The starting design is an antibody Fv, made of a VH and a VL domain, set against a mostly helical face of a bacterial NifU family protein. All structures and binding outcomes here are computed predictions, and none comes from an experiment.

Target sequence: MDTIEKIKTIINLIKPYIIADGGDLQFVDYLDGIVYIRMLGTCAGCPMRRITFNNTIKANIMDQVDEVKDVVLLTD

Starting design: VH: QVQLQQSGPELVKPGASVKMSCKASGYTFTDHDIGWVKQRTGQGLEWIGEIIPEYGQAYYNEKFKDKATLTADKSSNTAYMQLSSLTSEDSAVYFCARSLDGRLWRFDYWGQGTTVTVSS VL: DIELTQSPASLSASVGETVTITCRASGNIAISLAWYQQKQGKSPQLLVYKASKLADGVPSRFSGSGSGTQYSLKINSLQPEDFGSYYCQHSLGYLRVTFGGGTKLEIK

Predicted structure:
């Protein structure tokens, strides 16, 4: 399985839970070992968005896809 | 040297509440989340929820969100779980556990367990 | 939600034998799976995480394997201290933590 397929598999595991919370999660790009993703929808507090990104999205990708160097949350 | 020391056994009456503690030592308390796990006699492990001590934010298994309340006190390096409206179904051993890498809630160190017995 | 089904529910084996315990996920969980050992009357102990990585201090006779929906814990050359219960676990961080139903390993 290539790197992008691994990343998308993990995103698809997480995505249903994000949608249930009123948001969404999109893979944007993978370039030079860096994953770019976007979180959509409303989150009333910045800490909740940052906790979700750091503790679940980024952590799972970094833990399970060894070649990934970093995961960046794109802001609009 | 990482240690999670849990409070002693509790014998309680139906309908009451109980609050147990999990005191952490040997590491920086706010660097690792603390999970809580239920085990009834002769049964398997059941995740109750998790507390993130850095933020004070708790997350619950839907089955337990009206039963358990998780808190943490950074000044004493102690996590707490309160169980409310106790029934015989709540008689169990309750473990606290530290997440291995702080985030993904796979548990490298466990407390010794707190036994709760609800007398009917 | 992801459910984990362990098999067998129990098994008996002699010292020196090799045993394999399985854990099946109801959907793809990639390599996001851990294994725990629990001796009677004791707290669980982490054996394996990321499906195949041994936790610190775990003897090399333990090995984990699998990805997707099928996972195994293998114990080579079973020792007397290996009897007890074994649990698989899946977690996505704050989203959900799920344990398998457990496998009781008894020494003949």

Numbering runs sequentially along each chain. Binder residues carry VH or VL, and residues without either label belong to the target.

In CDR-L3, VL Leu92, Leu95 and Arg96 gather around Tyr17, with the leucines also reaching Leu13, Ile14 and Thr56, while VL Tyr94 hydrogen-bonds to Thr52. In CDR-H2, VH Tyr55 rests on Ile51 and VH Gln57 on Met48. CDR-H3 lies by Asn55, Ala59 and Asp63, the last of which forms a salt bridge with VH Arg106 and also meets VL Lys50. This design is the first baseline, and each round is compared with the baseline of the moment.

Q: VH Arg103 in CDR-H3 lies against Asn55 and Ala59, and VL Ala30 in CDR-L1 grazes Leu13 and Gln64. Does the VH Arg103→Lys/VL Ala30→Gly variant show enhanced affinity over the baseline?

A: Yes, predicted affinity is enhanced, and both changes enter the baseline. The lysine keeps the positive charge and the contact with Asn55, while the glycine only brushes Gln64. Smaller side chains may ease the fit, but the contacts offer no clear explanation, and neither change can be credited separately.

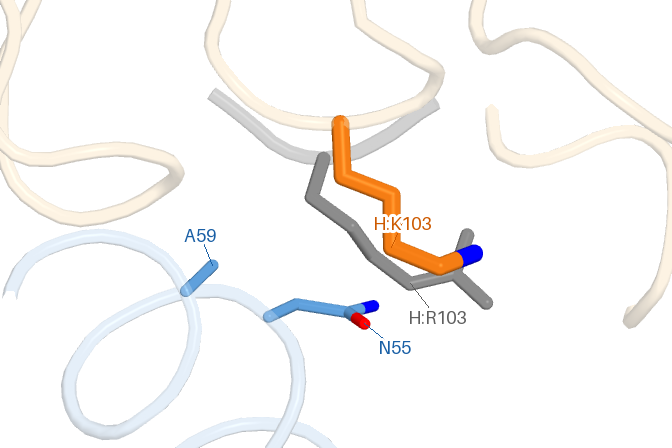
VH Arg103→Lys beside Asn55 and Ala59, with the old side chain in gray, the new one in orange and target residues in blue. In every panel, a dashed line is a polar contact in that particular model; the discussion ignores those that don't recur across predictions.

Q: VL Ser32 in CDR-L1 makes only glancing contact with Gln64. What's the verdict on VL Ser32→Asp?

A: Unfavourable, with weaker predicted binding, so the serine stays. The aspartate skims Asn60 and Gln64 without forming a firm interaction. It probably brings an uncompensated negative charge to a region that already holds Asp63.

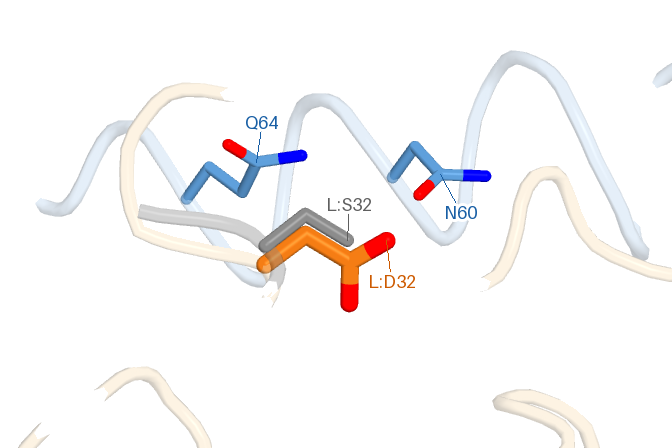
VL Ser32→Asp with Asn60 and Gln64.

Q: In the current baseline, VL Tyr94 of CDR-L3 leans on Ile51 and Asn55. Is there any binding benefit from VL Tyr94→Phe?

A: Yes, a predicted benefit, and the change is kept. The ring now nestles against Thr52, Phe53 and Thr56. Thr52 also gains contacts with VH Ile52 and VH Tyr55, plus a hydrogen bond with VH Tyr59. Without a hydroxyl to satisfy, the ring can probably settle into a more hydrophobic spot, letting CDR-H2 close in alongside.

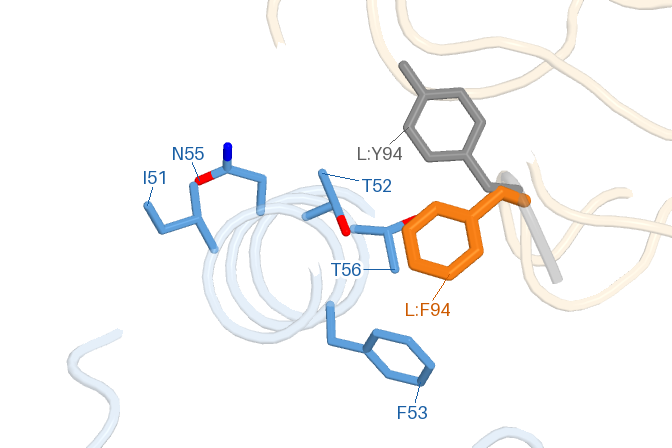
VL Tyr94→Phe among Ile51, Thr52, Phe53, Asn55 and Thr56.

Q: VH Asp101 in CDR-H3 sits near Asp63, which carries the same charge. Would VH Asp101→Tyr help or hurt the interaction with the target?

A: Hurt, and badly, in the prediction, so the change is dropped. The tyrosine removes the like-charge pairing, lies against Asn55 and hydrogen-bonds to it, so these contacts do not explain the loss. One possibility is that the aspartate supports the shape of CDR-H3, or that the loop cannot comfortably house a ring.

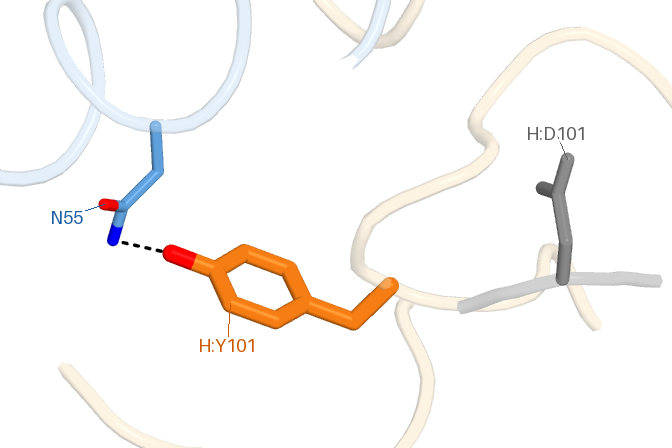
VH Asp101→Tyr near Asn55, with the old binder overlaid on the new pose.

Q: VL Gly93 in CDR-L3 just brushes Thr56 and Asn60. Does VL Gly93→Ile strengthen how the binder holds onto the target?

A: No, modelled binding gets much weaker, and the glycine is retained. The isoleucine meets Tyr17 and the binder shifts. VL Ile2 and VL Asn28 gain contacts around Tyr17 and Leu13, but VH Ile52 leaves Thr52 and VH Tyr55 leaves Met48 and Ile51. A branched side chain likely demands room or backbone angles that this loop cannot offer.

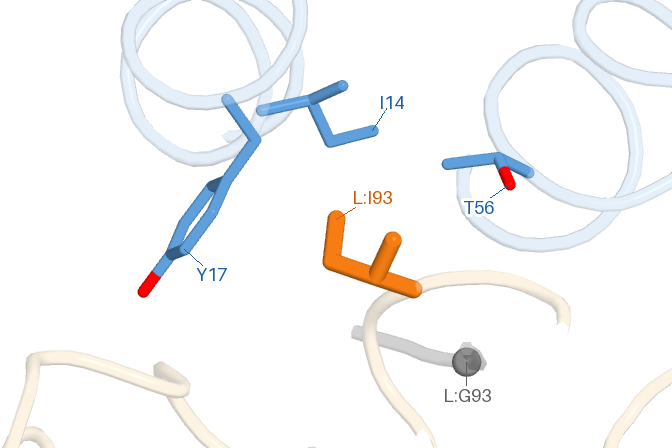
VL Gly93→Ile with Ile14, Tyr17 and Thr56.

Q: VH Gln57 in CDR-H2 rests against Met48 and Thr52. Does VH Gln57→Met give enhanced affinity over the baseline?

A: Yes, computed affinity is enhanced, and the methionine joins the baseline. It keeps both contacts and adds Arg49. Methionine has a reach similar to glutamine's but no polar amide, which plausibly suits Met48 and the hydrocarbon stretch of Arg49.

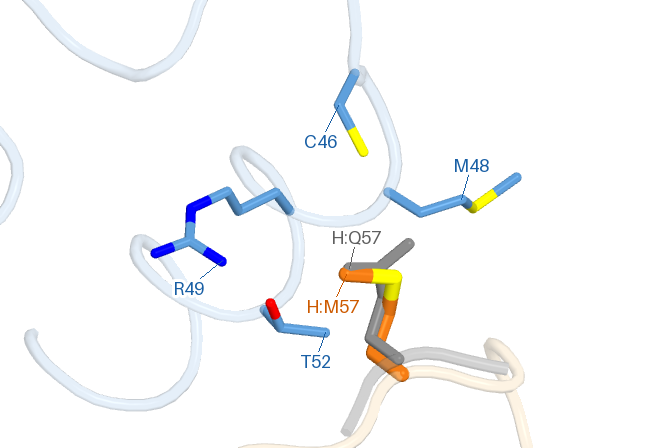
VH Gln57→Met beside Cys46, Met48, Arg49 and Thr52.

Q: VH Lys103 now lies against Asp63. What's the verdict on VH Lys103→Asn?

A: Strongly unfavourable, with much weaker predicted binding, so the lysine remains. The asparagine only grazes Ala59, and CDR-H2 loses contacts with Thr52 and Arg49. Arginine and lysine both offer length and positive charge near an acidic target residue, and giving these up is the likely cost.

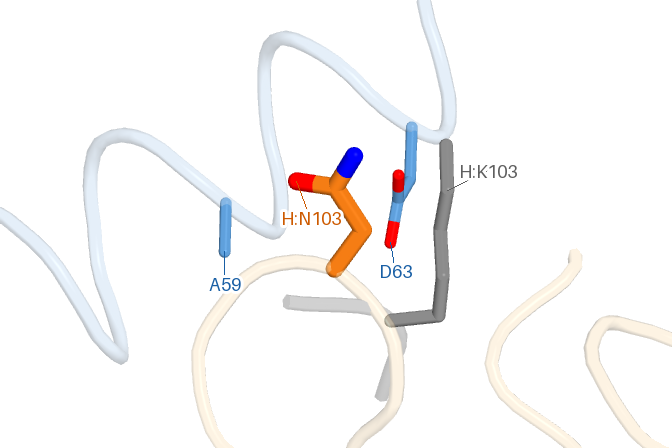
VH Lys103→Asn with Ala59 and Asp63.

Q: VH Leu104 in CDR-H3 covers Ala59 and Asn60. Is there any binding benefit from VH Leu104→Pro?

A: No benefit and no harm is predicted, and the baseline keeps its leucine. The proline makes only slight contact with Asn60, and the salt bridge from VL Lys50 to Asp63 disappears. The leucine's contacts may be worth little, or a stiffer loop may offset their loss.

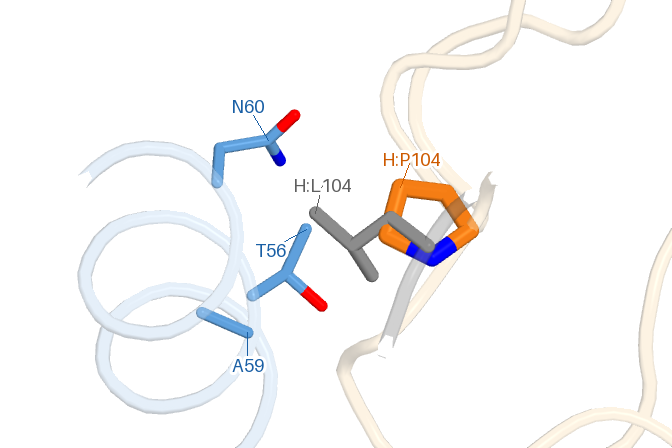
VH Leu104→Pro beside Thr56, Ala59 and Asn60.

Q: VH Asp101 has no steady target contact in this baseline, while VH Leu104 still sits on Ala59 and Asn60. Would VH Asp101→Tyr/VH Leu104→Pro help or hurt?

A: The pair is predicted to hurt severely and is discarded. The tyrosine meets Asn55 and the proline meets Asp63. VL Phe94 picks up Ile51 and Asn55, while CDR-H2 loses contacts with Thr52 and Arg49. Since the proline alone is neutral and the tyrosine alone is costly, the tyrosine is the likelier cause.

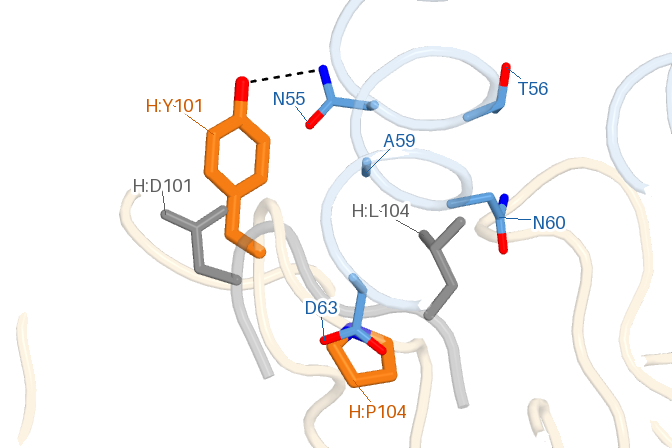
VH Asp101→Tyr/VH Leu104→Pro with Asn55, Thr56, Ala59, Asn60 and Asp63.

Q: With VH Met57 in place, VL Gly93 has only a faint contact with Asn60. Does VL Gly93→Ile strengthen the hold in this setting?

A: No, predicted binding again gets far weaker, and the change is set aside. The isoleucine merely skims Ile14 and Thr56, while VH Ile52, Tyr55 and Met57 all let go of Thr52. Bulk in this VL loop seems to disturb the seating of VH as well.

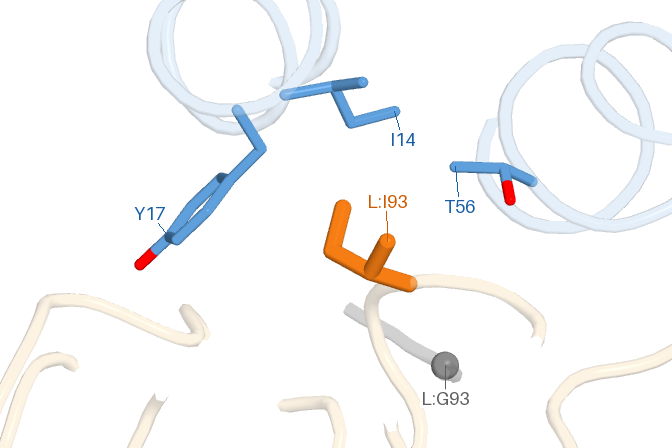
VL Gly93→Ile near Ile14, Tyr17 and Thr56.

Q: VL Ile31 in CDR-L1 touches Gln64. VL Leu92 in CDR-L3 lies on Leu13 and Tyr17, and its backbone hydrogen-bonds to Asn60. Does the VL Ile31→Phe/VL Leu92→Gln variant show enhanced affinity?

A: No, predicted affinity is greatly diminished, and neither change is kept. The phenylalanine hardly reaches Gln64, the glutamine hardly reaches Tyr17, and the backbone hydrogen bond is gone. CDR-H2 loses contacts too. A polar amide is probably a poor substitute for leucine on this hydrophobic patch, though the round cannot divide the blame.

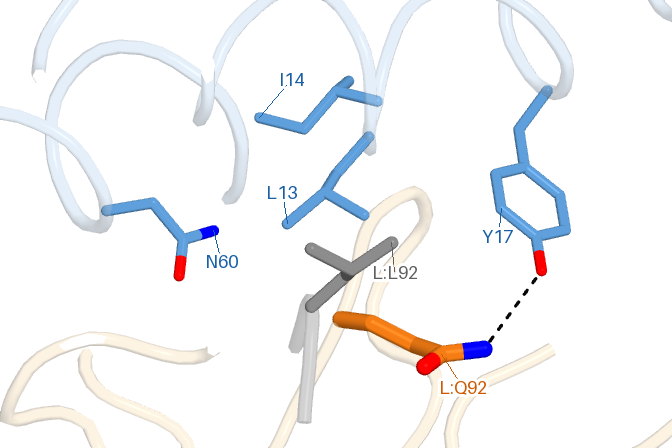
VL Leu92→Gln with Leu13, Ile14, Tyr17 and Asn60.

Q: VL Leu95 in CDR-L3 sits among Ile14, Tyr17, Phe53 and Thr56. What's the verdict on VL Leu95→Asn?

A: Very unfavourable, with far weaker modelled binding, so the leucine stays. The asparagine finds no steady partner, and CDR-H2 loses contacts with Thr52. New contacts from VH Lys103 to Asn55 and from the VL Ile31 backbone to Gln64 do not compensate. The leucine appears to be a hydrophobic anchor between target helices, a role that a polar side chain of similar size cannot fill.

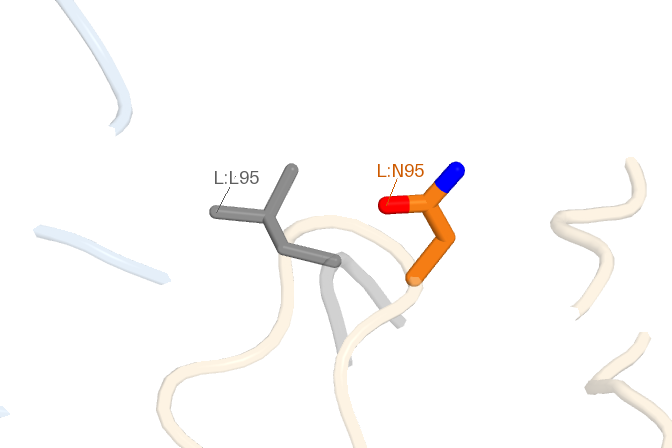
VL Leu95→Asn, with the old binder overlaid on the new pose and no target residue near enough to draw.

Q: Neither VH His32 in CDR-H1 nor VH Asp101 touches the target steadily. Is there any binding benefit from VH His32→Asp/VH Asp101→Tyr?

A: None. The pair is a serious predicted liability and is dropped. VH Asp32 stays out of contact, while the tyrosine again hydrogen-bonds to Asn55 and CDR-H2 loses contacts with Met48 and Thr52. The tyrosine could account for the loss, and the separate effect of VH Asp32 is unknown.

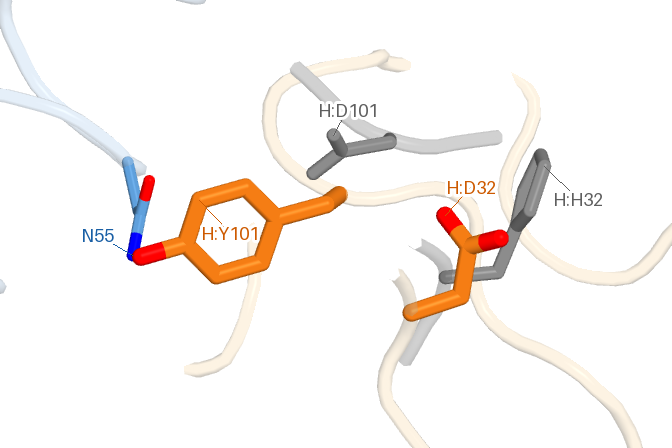
VH His32→Asp/VH Asp101→Tyr, shown with Asn55.

Q: VH Asp101 remains without a steady target partner, and VL Gly93 grazes Asn60. Would VH Asp101→Tyr/VL Gly93→Ile help or hurt?

A: Hurt, by a wide predicted margin, leaving the baseline as it is. The tyrosine skims Asn54 and Asn55, and the isoleucine presses on Ile14 and Tyr17. The binder shifts, gaining VL contacts with Leu13 and Tyr17 while CDR-H2 gives up contacts with Met48 and Thr52. Each change is costly alone, and neither rescues the other.

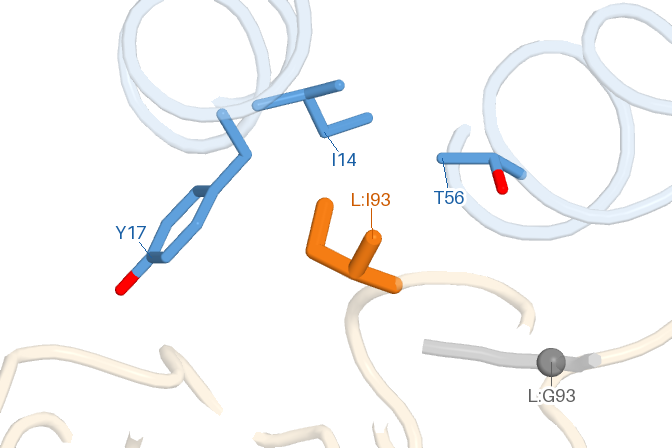
VL Gly93→Ile with Ile14, Tyr17 and Thr56, the old binder overlaid on the new pose.

Q: VL Phe94 lies against Thr52, Phe53 and Thr56. Does VL Phe94→Val strengthen the binder's hold?

A: No, computed binding gets weaker, and the phenylalanine is retained. Valine reaches only Thr52. VH Tyr55 and VH Met57 lose that residue, and VL Leu92 loses its backbone hydrogen bond to Asn60. Taken with the tyrosine result, this suggests that the site prefers a side chain both large and nonpolar.

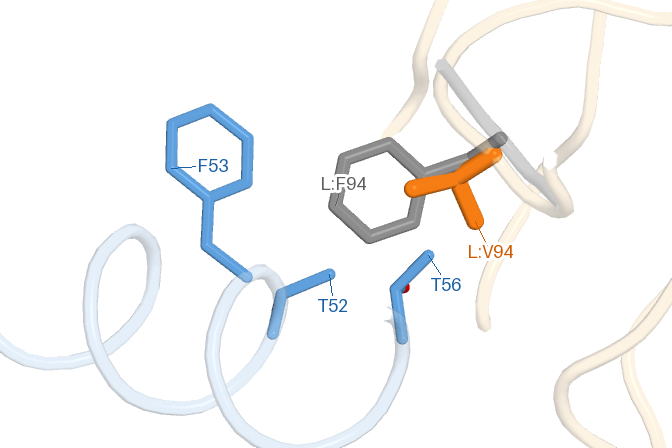
VL Phe94→Val beside Thr52, Phe53 and Thr56.

Q: VL Asn28 in CDR-L1 touches Thr9. Does the VL Asn28→Tyr variant show enhanced affinity over the baseline?

A: No, predicted affinity is diminished, so the asparagine stays. The tyrosine keeps Thr9 and adds Met1, which leaves the result unexplained by contacts. A ring leaning on the target's possibly mobile N-terminus may simply gain little.

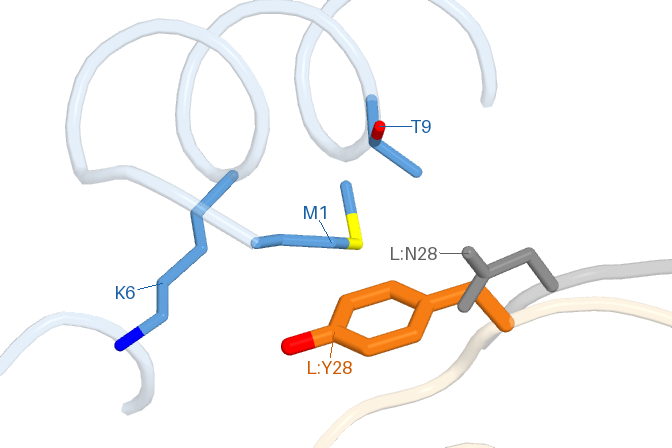
VL Asn28→Tyr with Met1, Lys6 and Thr9.

Q: VH Tyr55 in CDR-H2 spans Met48, Ile51 and Thr52. What's the verdict on VH Tyr55→Phe?

A: Neutral. Predicted binding is about unchanged, and the baseline keeps its tyrosine. The phenylalanine touches the same residues, suggesting that the ring does the work and the hydroxyl matters little here, unlike at VL position 94.

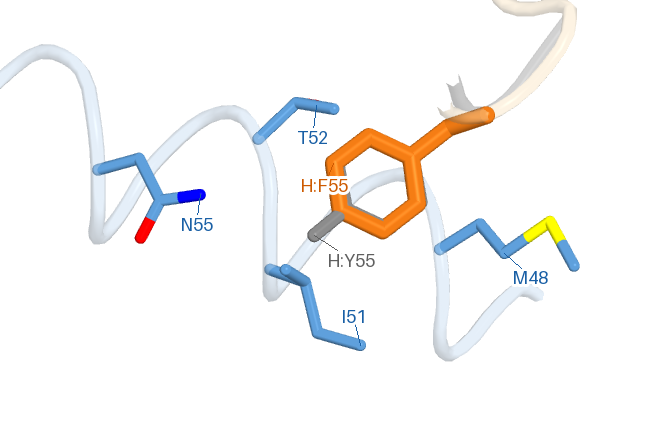
VH Tyr55→Phe beside Met48, Ile51, Thr52 and Asn55.

Q: VL Ser91 in CDR-L3 lightly touches Asn60. Is there any binding benefit from VL Ser91→Asp?

A: None. It is a major liability in the prediction and is not carried forward. The aspartate makes no steady target contact, and VH Ile52, Tyr55 and Met57 all lose Thr52. An unpaired charge here may distort CDR-L3 or be repelled by the region around Asp63.

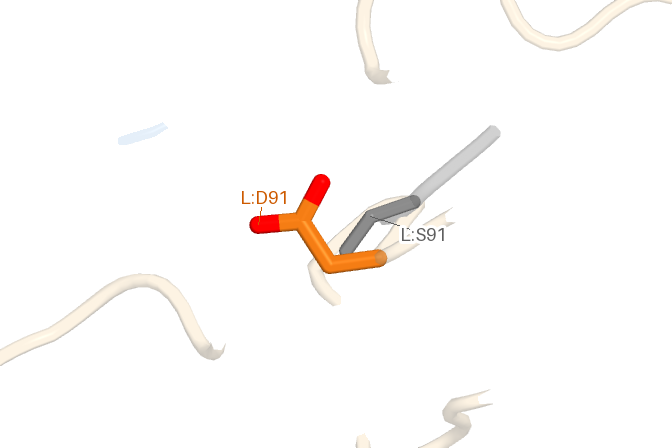
VL Ser91→Asp, with no target residue near enough to draw.

The best design overall is the baseline established by VH Gln57→Met, carrying VH Arg103→Lys/VL Ala30→Gly/VL Tyr94→Phe/VH Gln57→Met. It is predicted to bind far better than the starting design, and its interface is modelled with confidence.

Final design: VH: QVQLQQSGPELVKPGASVKMSCKASGYTFTDHDIGWVKQRTGQGLEWIGEIIPEYGMAYYNEKFKDKATLTADKSSNTAYMQLSSLTSEDSAVYFCARSLDGKLWRFDYWGQGTTVTVSS VL: DIELTQSPASLSASVGETVTITCRASGNIGISLAWYQQKQGKSPQLLVYKASKLADGVPSRFSGSGSGTQYSLKINSLQPEDFGSYYCQHSLGFLRVTFGGGTKLEIK

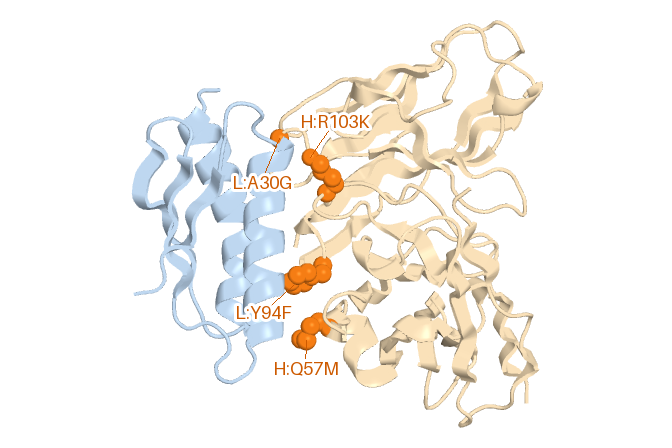
The whole final complex, with the target in pale blue, the binder in pale orange and side chains that differ from the start as orange spheres.

For this target, the predictions favour a hydrophobic centre supplied by CDR-L3. That means leucine at VL 95 against Ile14, Tyr17, Phe53 and Thr56, phenylalanine at VL 94 against Thr52, Phe53 and Thr56, and probably leucine at VL 92 against Leu13 and Tyr17. Beside it, they favour CDR-H2 closed around Met48, Arg49, Ile51 and Thr52, with methionine at VH 57, tyrosine or phenylalanine at VH 55, and VH Tyr59 hydrogen-bonded to Thr52. Near Asp63, they favour a long, positive side chain at VH 103, with VL Lys50 supplying a salt bridge, while VH 104 accepts either leucine or proline.

The predictions argue against aspartate at VL 32 or VL 91, isoleucine in place of VL Gly93, tyrosine at VH 101 or VL 28, a small side chain at VL 94 and a polar one at VL 95. The largest predicted losses usually come with CDR-H2 slipping off Thr52, so a new contact elsewhere is best judged by whether that grip survives.